# Nanobody replacements against a Shimia Rv0623-like transcription factor

The target was the Rv0623-like transcription factor from Shimia.

Target sequence: MTVDELLKQARNLSEEIKGTEGQERYDLHQKLHRAIENIRLQGGHVPAYLRDLDLDLVDEEVEDVFDNMPV

Starting nanobody and first template, numbered sequentially rather than by an antibody scheme: QVQLVESGGGLVQAGGSLRLSCAASGLTSRILDMGWFRQAPGKEREFVAAIKRSGSTKYADSVKGRFTISRDNSKNTQYLQMNSLKPEDTAVYYCAALALRSSGSLTFTVYWGQGTQVTVSS

Structure prediction before any mutation:
Amino acid sequence: MTVDELLKQARNLSEEIKGTEGQERYDLHQKLHRAIENIRLQGGHVPAYLRDLDLDLVDEEVEDVFDNMPV
Amino acid sequence: QVQLVESGGGLVQAGGSLRLSCAASGLTSRILDMGWFRQAPGKEREFVAAIKRSGSTKYADSVKGRFTISRDNSKNTQYLQMNSLKPEDTAVYYCAALALRSSGSLTFTVYWGQGTQVTVSS
Repeated sequence: MTVDELLKQARNLSEEIKGTEGQERYDLHQKLHRAIENIRLQGGHVPAYLRDLDLDLVDEEVEDVFDNMPV
Repeated sequence: QVQLVESGGGLVQAGGSLRLSCAASGLTSRILDMGWFRQAPGKEREFVAAIKRSGSTKYADSVKGRFTISRDNSKNTQYLQMNSLKPEDTAVYYCAALALRSSGSLTFTVYWGQGTQVTVSS
């Protein structure tokens, strides 16, 4: 897929993610993350709102790391 | 790479207040959690507080109700407001940031600041 096609896919995924929960939300995020990484691999520019959404969704999925970090 | 610079440490009397700041620079767009740890002489480094991108917070039991962590994502800066300080809060306080690795895999690294001394006298 071209960068423009990947961007369209990522934008559509970003809208589809709204209002989702649980496994559906996780599955859509995996598709969004993959599209964003493919854009980067082709040297394309990822718009800030898609980057921030991807990071926010990672943040939802990550357990509290610092609270459980070995010292 | 992310660099963290702490400021705001110092000497304060018991019952007093102090505000620590930690500014992040570099690849800050990949930062997830931010937090504070502390280490007193002869003791292991211990967790103090953490804050997620969402603003959700967690605290060590020993500081709950006295310390407040906050962050300003537009400045890539986190703050630790320390109230009702006790001599046992004396330690070097370290800023920490959890970041997604730049390779695009879902793996993480932790960046540390150099530490700032907080001393609480009786």

Every structure and outcome described here was predicted by computation, and none was measured.

## Ser29→Pro and Asp33→Tyr

The CDR1 replacements Ser29→Pro and Asp33→Tyr were together predicted to be damaging. In the template, Ser29 had grazed target Arg51 and Leu55, while Asp33 lay against target Phe66, near the like-charged Asp59. The variant could not be placed reliably on the target. Proline may have distorted the loop, or tyrosine may have been too bulky. The template was kept.

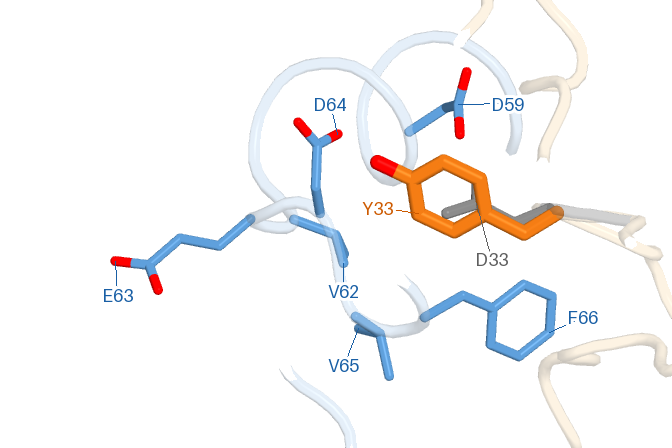
Asp33→Tyr laid onto the template's pose near target Asp59 and Val62 to Phe66, with the old side chain gray, the new one orange and target residues blue. Here and below, any dashes link polar atoms that lie close in one sampled model; the description keeps to bonds found in a majority of the models.

## Gly104→Thr

Gly104→Thr in CDR3 was predicted to be neutral and was not adopted. The glycine backbone had hydrogen-bonded to target His33, whereas threonine rested against target Glu37. Binder Leu106 gained contact with target Val58, and binder Arg30 no longer sat near the like-charged target Arg40. These gains may simply have offset the lost bond.

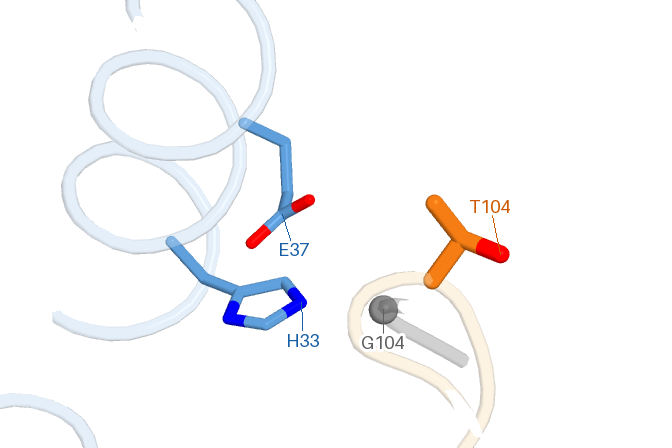
Gly104→Thr beside target His33 and Glu37.

## Ser29→Thr and Asp33→Asn

With Ser29→Thr and Asp33→Asn, the modelled interface deteriorated, so the template stayed. Asparagine removed the negative charge near target Asp59 with little change in size, and threonine added a methyl group at a position near target Arg51 and Leu55. No dependable binding arrangement emerged. Relieving the charge repulsion was apparently insufficient, at least alongside Thr29.

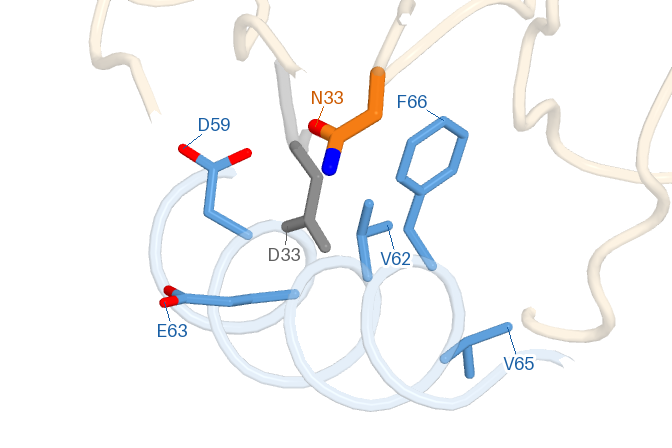
Asp33→Asn with target Asp59, Val62, Glu63, Val65 and Phe66.

## Asp33→Asn and Val110→Ile

Pairing Asp33→Asn with Val110→Ile in CDR3 was expected to reduce affinity. Both original side chains had touched target Phe66, but the variant's contacts were too uncertain to read. Asn33 came under suspicion for appearing in a second unfavorable pair, although isoleucine might also have crowded the target's ring. Neither replacement was kept.

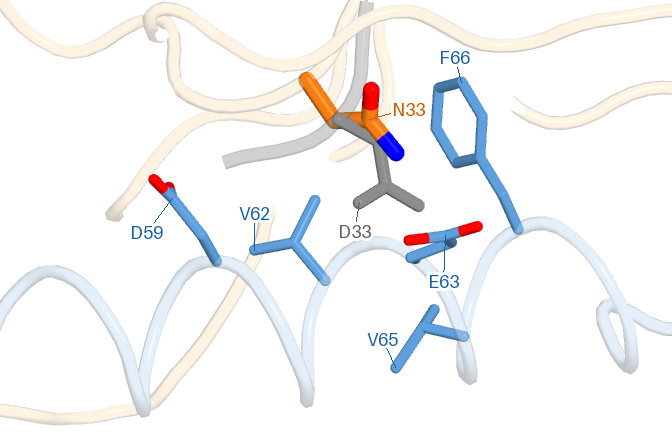
Asp33→Asn among target residues including Asp59, Glu63 and Phe66.

## Arg53→Lys

On its own, Arg53→Lys in CDR2 was predicted to destabilize the complex. Arginine had formed salt bridges with target Asp52 and Asp56, leaned on Leu55 and Asp59, and hydrogen-bonded to Asp59 through its backbone. Lysine kept the charge, yet the variant had no well-defined position on the target. This suggested that arginine's reach and broad guanidinium group mattered along this acidic helix. Arg53 was retained.

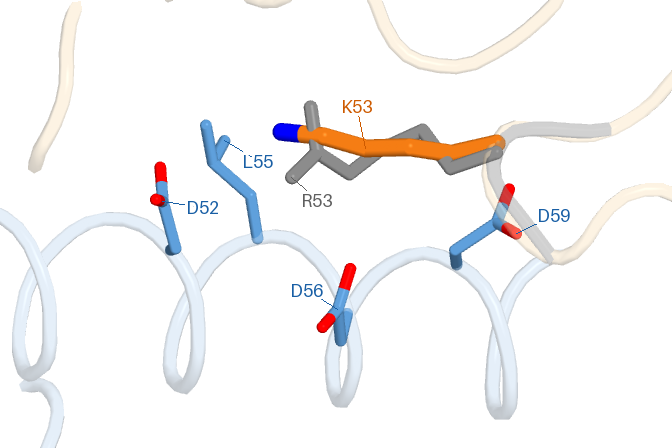
Arg53→Lys laid onto the template's pose, with target Asp52, Leu55, Asp56 and Asp59.

## Gly35→Asp and Gly104→Lys

The variant carrying Gly35→Asp in CDR1 and Gly104→Lys was expected to lose affinity and was dropped. Gly35 had only brushed target Phe66, and the Gly104 backbone had bonded to target His33. The new geometry was unresolved. A carboxylate beside the target's aromatic ring could have been costly to bury, or the long lysine could have disturbed CDR3.

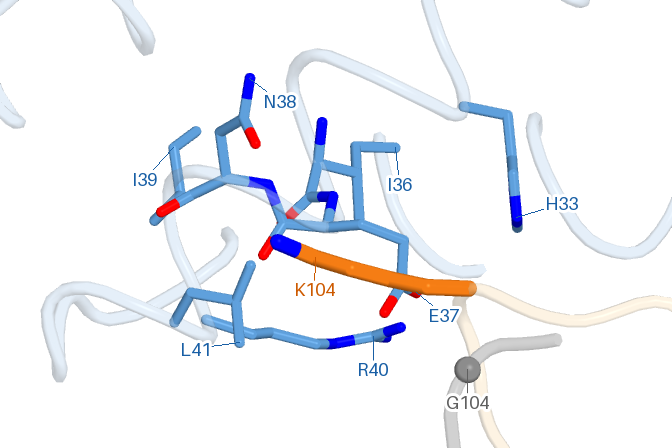
Gly104→Lys laid onto the template's pose near target His33, Glu37 and Arg40.

## Arg53→Met and Val110→Pro

Arg53→Met combined with Val110→Pro was predicted to be deleterious, and the template stood. The prediction gave no trustworthy contacts, but uncharged methionine could not have reproduced arginine's salt bridges to target Asp52 and Asp56. Proline may also have bent the backbone where valine had met target Phe66. The two effects could not be separated.

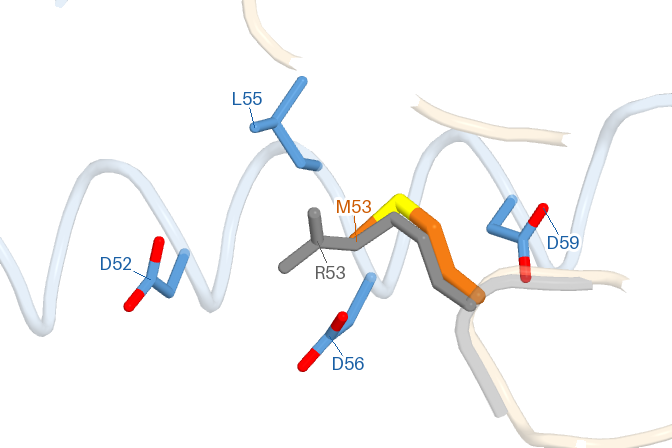
Arg53→Met laid onto the template's pose beside target Asp52, Leu55, Asp56 and Asp59.

## Ala96→Val

Ala96→Val in CDR3 was predicted to be tolerated, without a gain that would carry it forward. Valine contacted target Phe66, as alanine had. Binder Val110 picked up target Met69, but binder Lys52 lost its hydrogen bond to the backbone of target Asp59, and binder Arg53 stopped packing against that residue. There seemed to be room for a slightly larger hydrophobic group, but no net reward.

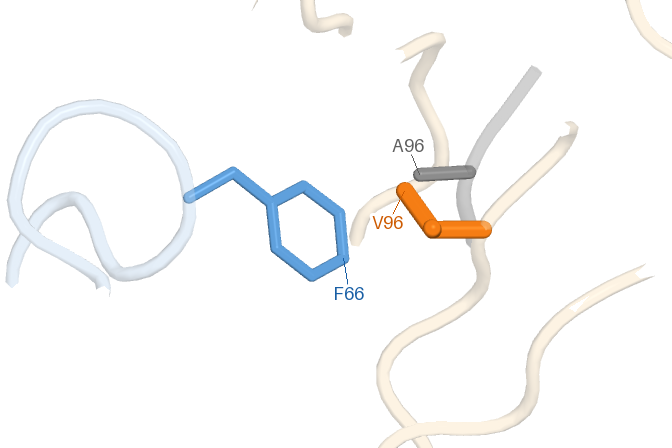
Ala96→Val next to target Phe66.

## Arg30→Ala and Leu98→Ile

The modelled interface deteriorated when Arg30→Ala in CDR1 accompanied Leu98→Ile in CDR3. Alanine removed a positive charge near target Arg40, while isoleucine reshaped a side chain that had nestled against target Val65 and Phe66. No convincing complex was obtained. Branching closer to the backbone may have spoiled that fit, though a useful role for Arg30 was not excluded. Both were set aside.

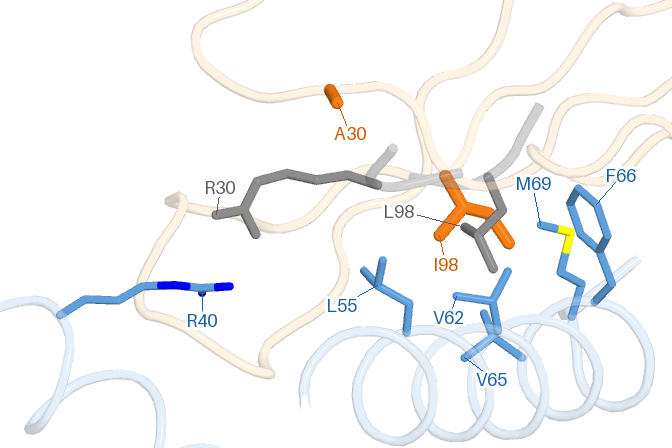
Leu98→Ile and Arg30→Ala, with target residues including Arg40, Val65 and Phe66.

## Asp33→Gln and Lys52→Arg

Asp33→Gln together with Lys52→Arg in CDR2 was expected to enhance affinity, and this variant became the template. Gln33 kept the contact with target Phe66, shed the charge near Asp59, and hydrogen-bonded to the target backbone at Glu63 and Val65. Arg52 preserved lysine's interactions with target Asp59, adding a salt bridge to Asp64 and a hydrogen bond to the backbone of Val62. Binder Val110 also reached target Met69.

Both new side chains seemed suited to an acidic loop with exposed backbone. Glutamine's extra methylene may have given it a reach that asparagine lacked, but neither replacement was tested alone.

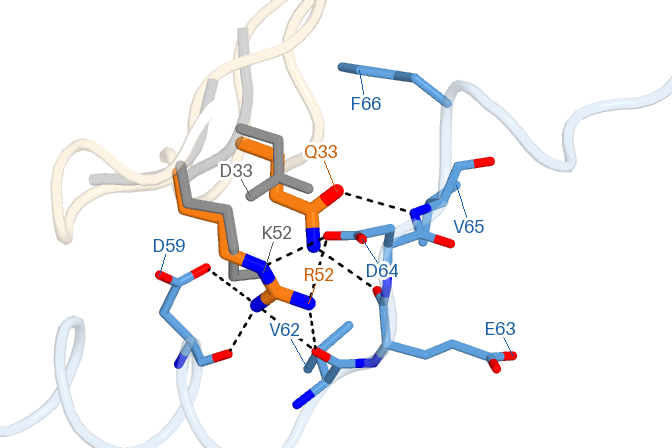
Lys52→Arg and Asp33→Gln with target Asp59 and Val62 to Phe66.

## Gly35→Met and Leu98→Tyr

Gly35→Met with Leu98→Tyr was predicted to be severely damaging and was discarded. Gly35 had sat at the edge of target Phe66, and Leu98 had fitted against Val65 and Phe66. The variant's placement was uncertain, but enlarging both residues plausibly overfilled the space that received the target's ring.

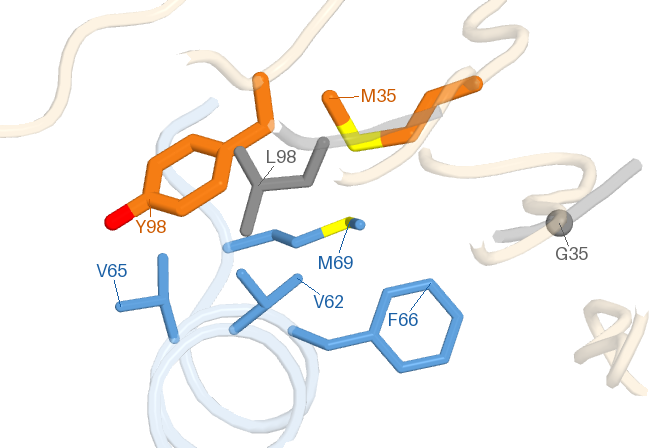
Leu98→Tyr and Gly35→Met near target Val62, Val65, Phe66 and Met69.

## Gln33→Leu and Ser103→Glu

A large reduction in affinity was expected from Gln33→Leu plus Ser103→Glu in CDR3. Leucine had no amide to maintain glutamine's hydrogen bonds to the target backbone at Glu63 and Val65. Ser103 had lightly touched target Glu37 and Arg40, so glutamate could have met repulsion as well as attraction. Without a reliable model of the complex, both explanations remained tentative. The template was unchanged.

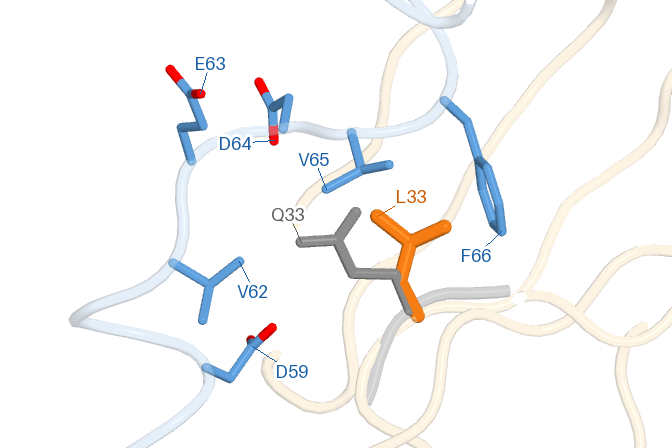
Gln33→Leu laid onto the template's pose, with target Asp59 and Val62 to Phe66.

## Val110→Phe

Val110→Phe was predicted to be deleterious, so valine stayed. Phenylalanine retained valine's contacts with target Phe66 and Met69 and added Val65, so the contacts did not explain the result. The larger ring may have strained the surrounding packing.

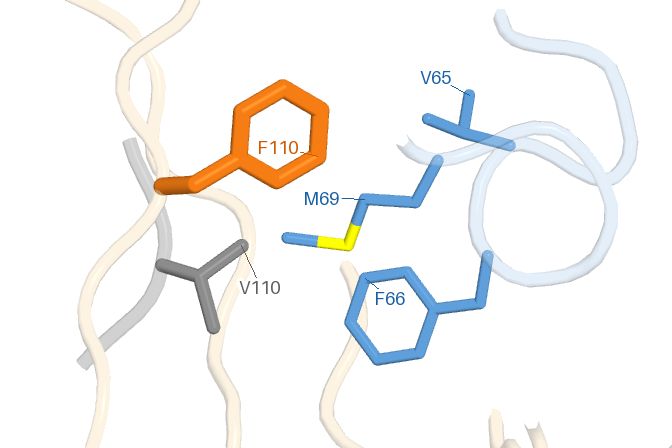
Val110→Phe with target Val65, Phe66 and Met69.

## Gly104→Ser

With Gly104→Ser, the modelled interface improved, and the replacement entered the template. Glycine had by then only skimmed target Glu37, and serine made similarly faint contact with target His33 and Glu37. The clearer gains lay elsewhere: binder Leu32 met target Asp59, binder Gln33 hydrogen-bonded to the same residue, and the backbone of binder Ser103 bonded to target Arg40. Serine may have settled the loop in a way that the branched threonine had not on the earlier template.

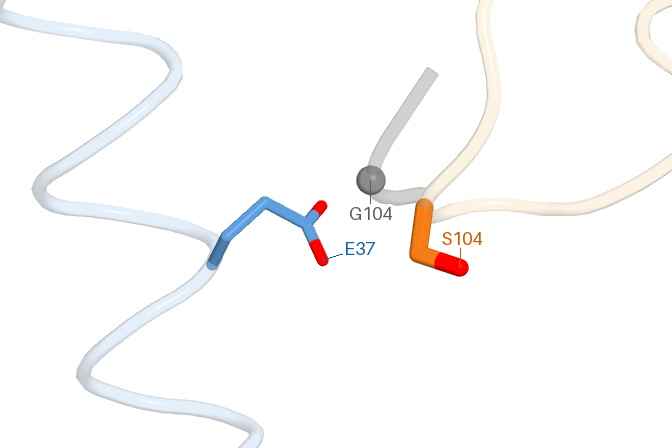
Gly104→Ser near target Glu37.

## Ser103→Pro and Phe108→Tyr

The CDR3 pair Ser103→Pro and Phe108→Tyr was predicted to stabilize the complex, and both were carried forward. Proline kept the backbone hydrogen bond to target Arg40. Tyrosine held phenylalanine's contact with target Val62 but not Val58. Binder Leu32 traded target Leu55 for Val58, binder Leu106 gained target His33, and binder Lys58 lost its packing against target Asp64. Proline may have stiffened a useful loop shape, although its share could not be distinguished from tyrosine's.

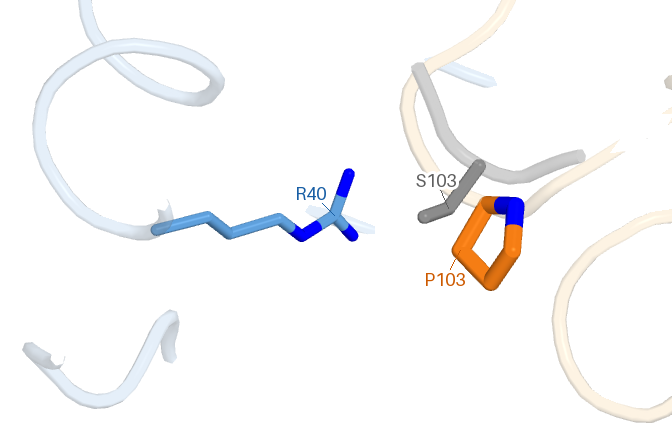
Ser103→Pro beside target Arg40.

## Arg53→His

Arg53→His was expected to reduce affinity and was not retained. Histidine still lay against target Asp59, but lost the backbone hydrogen bond to it, the salt bridge to Asp56 and the contact with Leu55. CDR1 contacts shifted too: binder Arg30 formed a salt bridge with target Asp59, binder Leu32 moved from target Asp59 to Val62, and binder Gln33 exchanged its bonds to target Asp59 and Val65 for one to the Val62 backbone. The shorter, mostly uncharged histidine apparently could not substitute for arginine on the acidic helix.

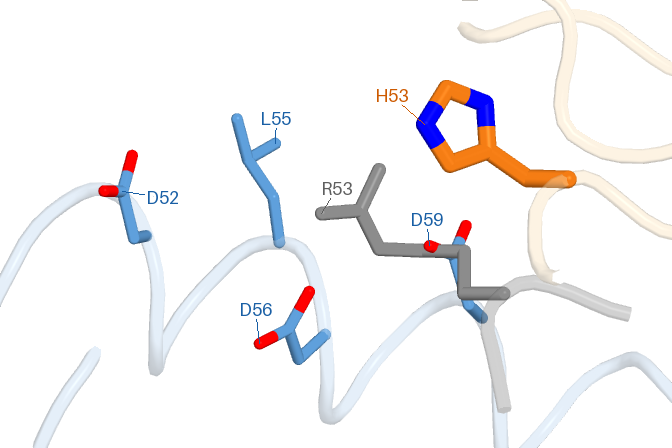
Arg53→His with target Asp52, Leu55, Asp56 and Asp59.

## Ser29→Trp and Val110→Gly

After Ser29→Trp and Val110→Gly, the modelled interface deteriorated sharply. In the template, Ser29 had touched and hydrogen-bonded to target Arg51, whereas tryptophan merely grazed target Leu55. Glycine lost valine's hold on target Phe66 and Met69. Binder Gln33 also lost its bonds to the target backbone, and new contacts, including binder Arg45 with target Val71 and binder Tyr108 with target Val65, did not appear to compensate. Either replacement could have driven the decline, and neither was kept.

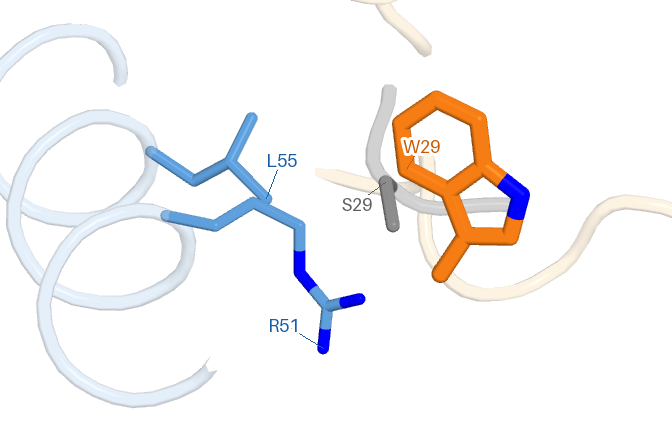
Ser29→Trp near target Arg51 and Leu55.

## The final design

The best design was the template established by Ser103→Pro and Phe108→Tyr, which also carried Asp33→Gln, Lys52→Arg and Gly104→Ser. It was predicted to be a large improvement over the starting nanobody, although confidence in its modelled interface was only moderate.

Final sequence: QVQLVESGGGLVQAGGSLRLSCAASGLTSRILQMGWFRQAPGKEREFVAAIRRSGSTKYADSVKGRFTISRDNSKNTQYLQMNSLKPEDTAVYYCAALALRSPSSLTYTVYWGQGTQVTVSS

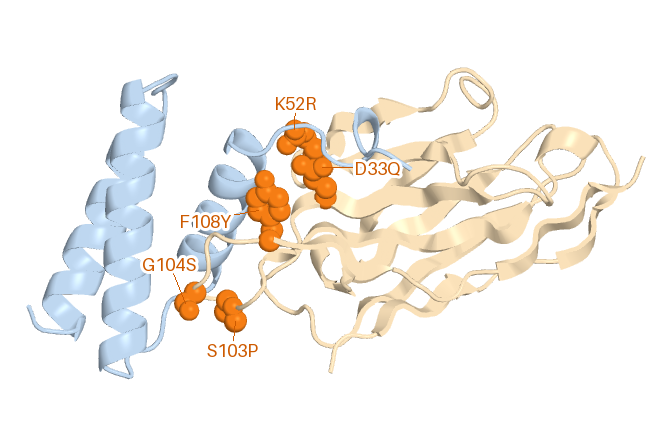
The whole final complex, with the target pale blue, the binder pale orange and side chains that differ from the start as orange spheres.

## What the predictions favored against this target

The predictions favored a snug, largely hydrophobic cradle for target Phe66 and the nearby Val65 and Met69. The binder built it from the framework aromatics Phe37, Phe47 and Trp112, with the aliphatic Ala50, Ala96, Leu98 and Val110. Valine was tolerated at position 96.

For the target's acidic stretch from Asp56 to Asp67, they favored long hydrogen-bond donors and positive charges. Binder Gln33 and Arg52, introduced as a pair, engaged the loop's backbone, while binder Arg52, Arg53 and Lys58 supplied salt bridges. In CDR3, the preference was for a small serine at 104 near target Glu37, and for Pro103 together with Tyr108.

The clearest binder changes to avoid were lysine or histidine at 53 and phenylalanine at 110, each unfavorable alone. Paired replacements argued less directly against tyrosine, asparagine or leucine at 33, methionine at 53, and isoleucine, proline or glycine at 110, and against the replacements tried at Ser29, Arg30, Gly35 and Leu98. Matching charge or adding contacts was not enough in these predictions, which appeared to reward side-chain length and shape as well.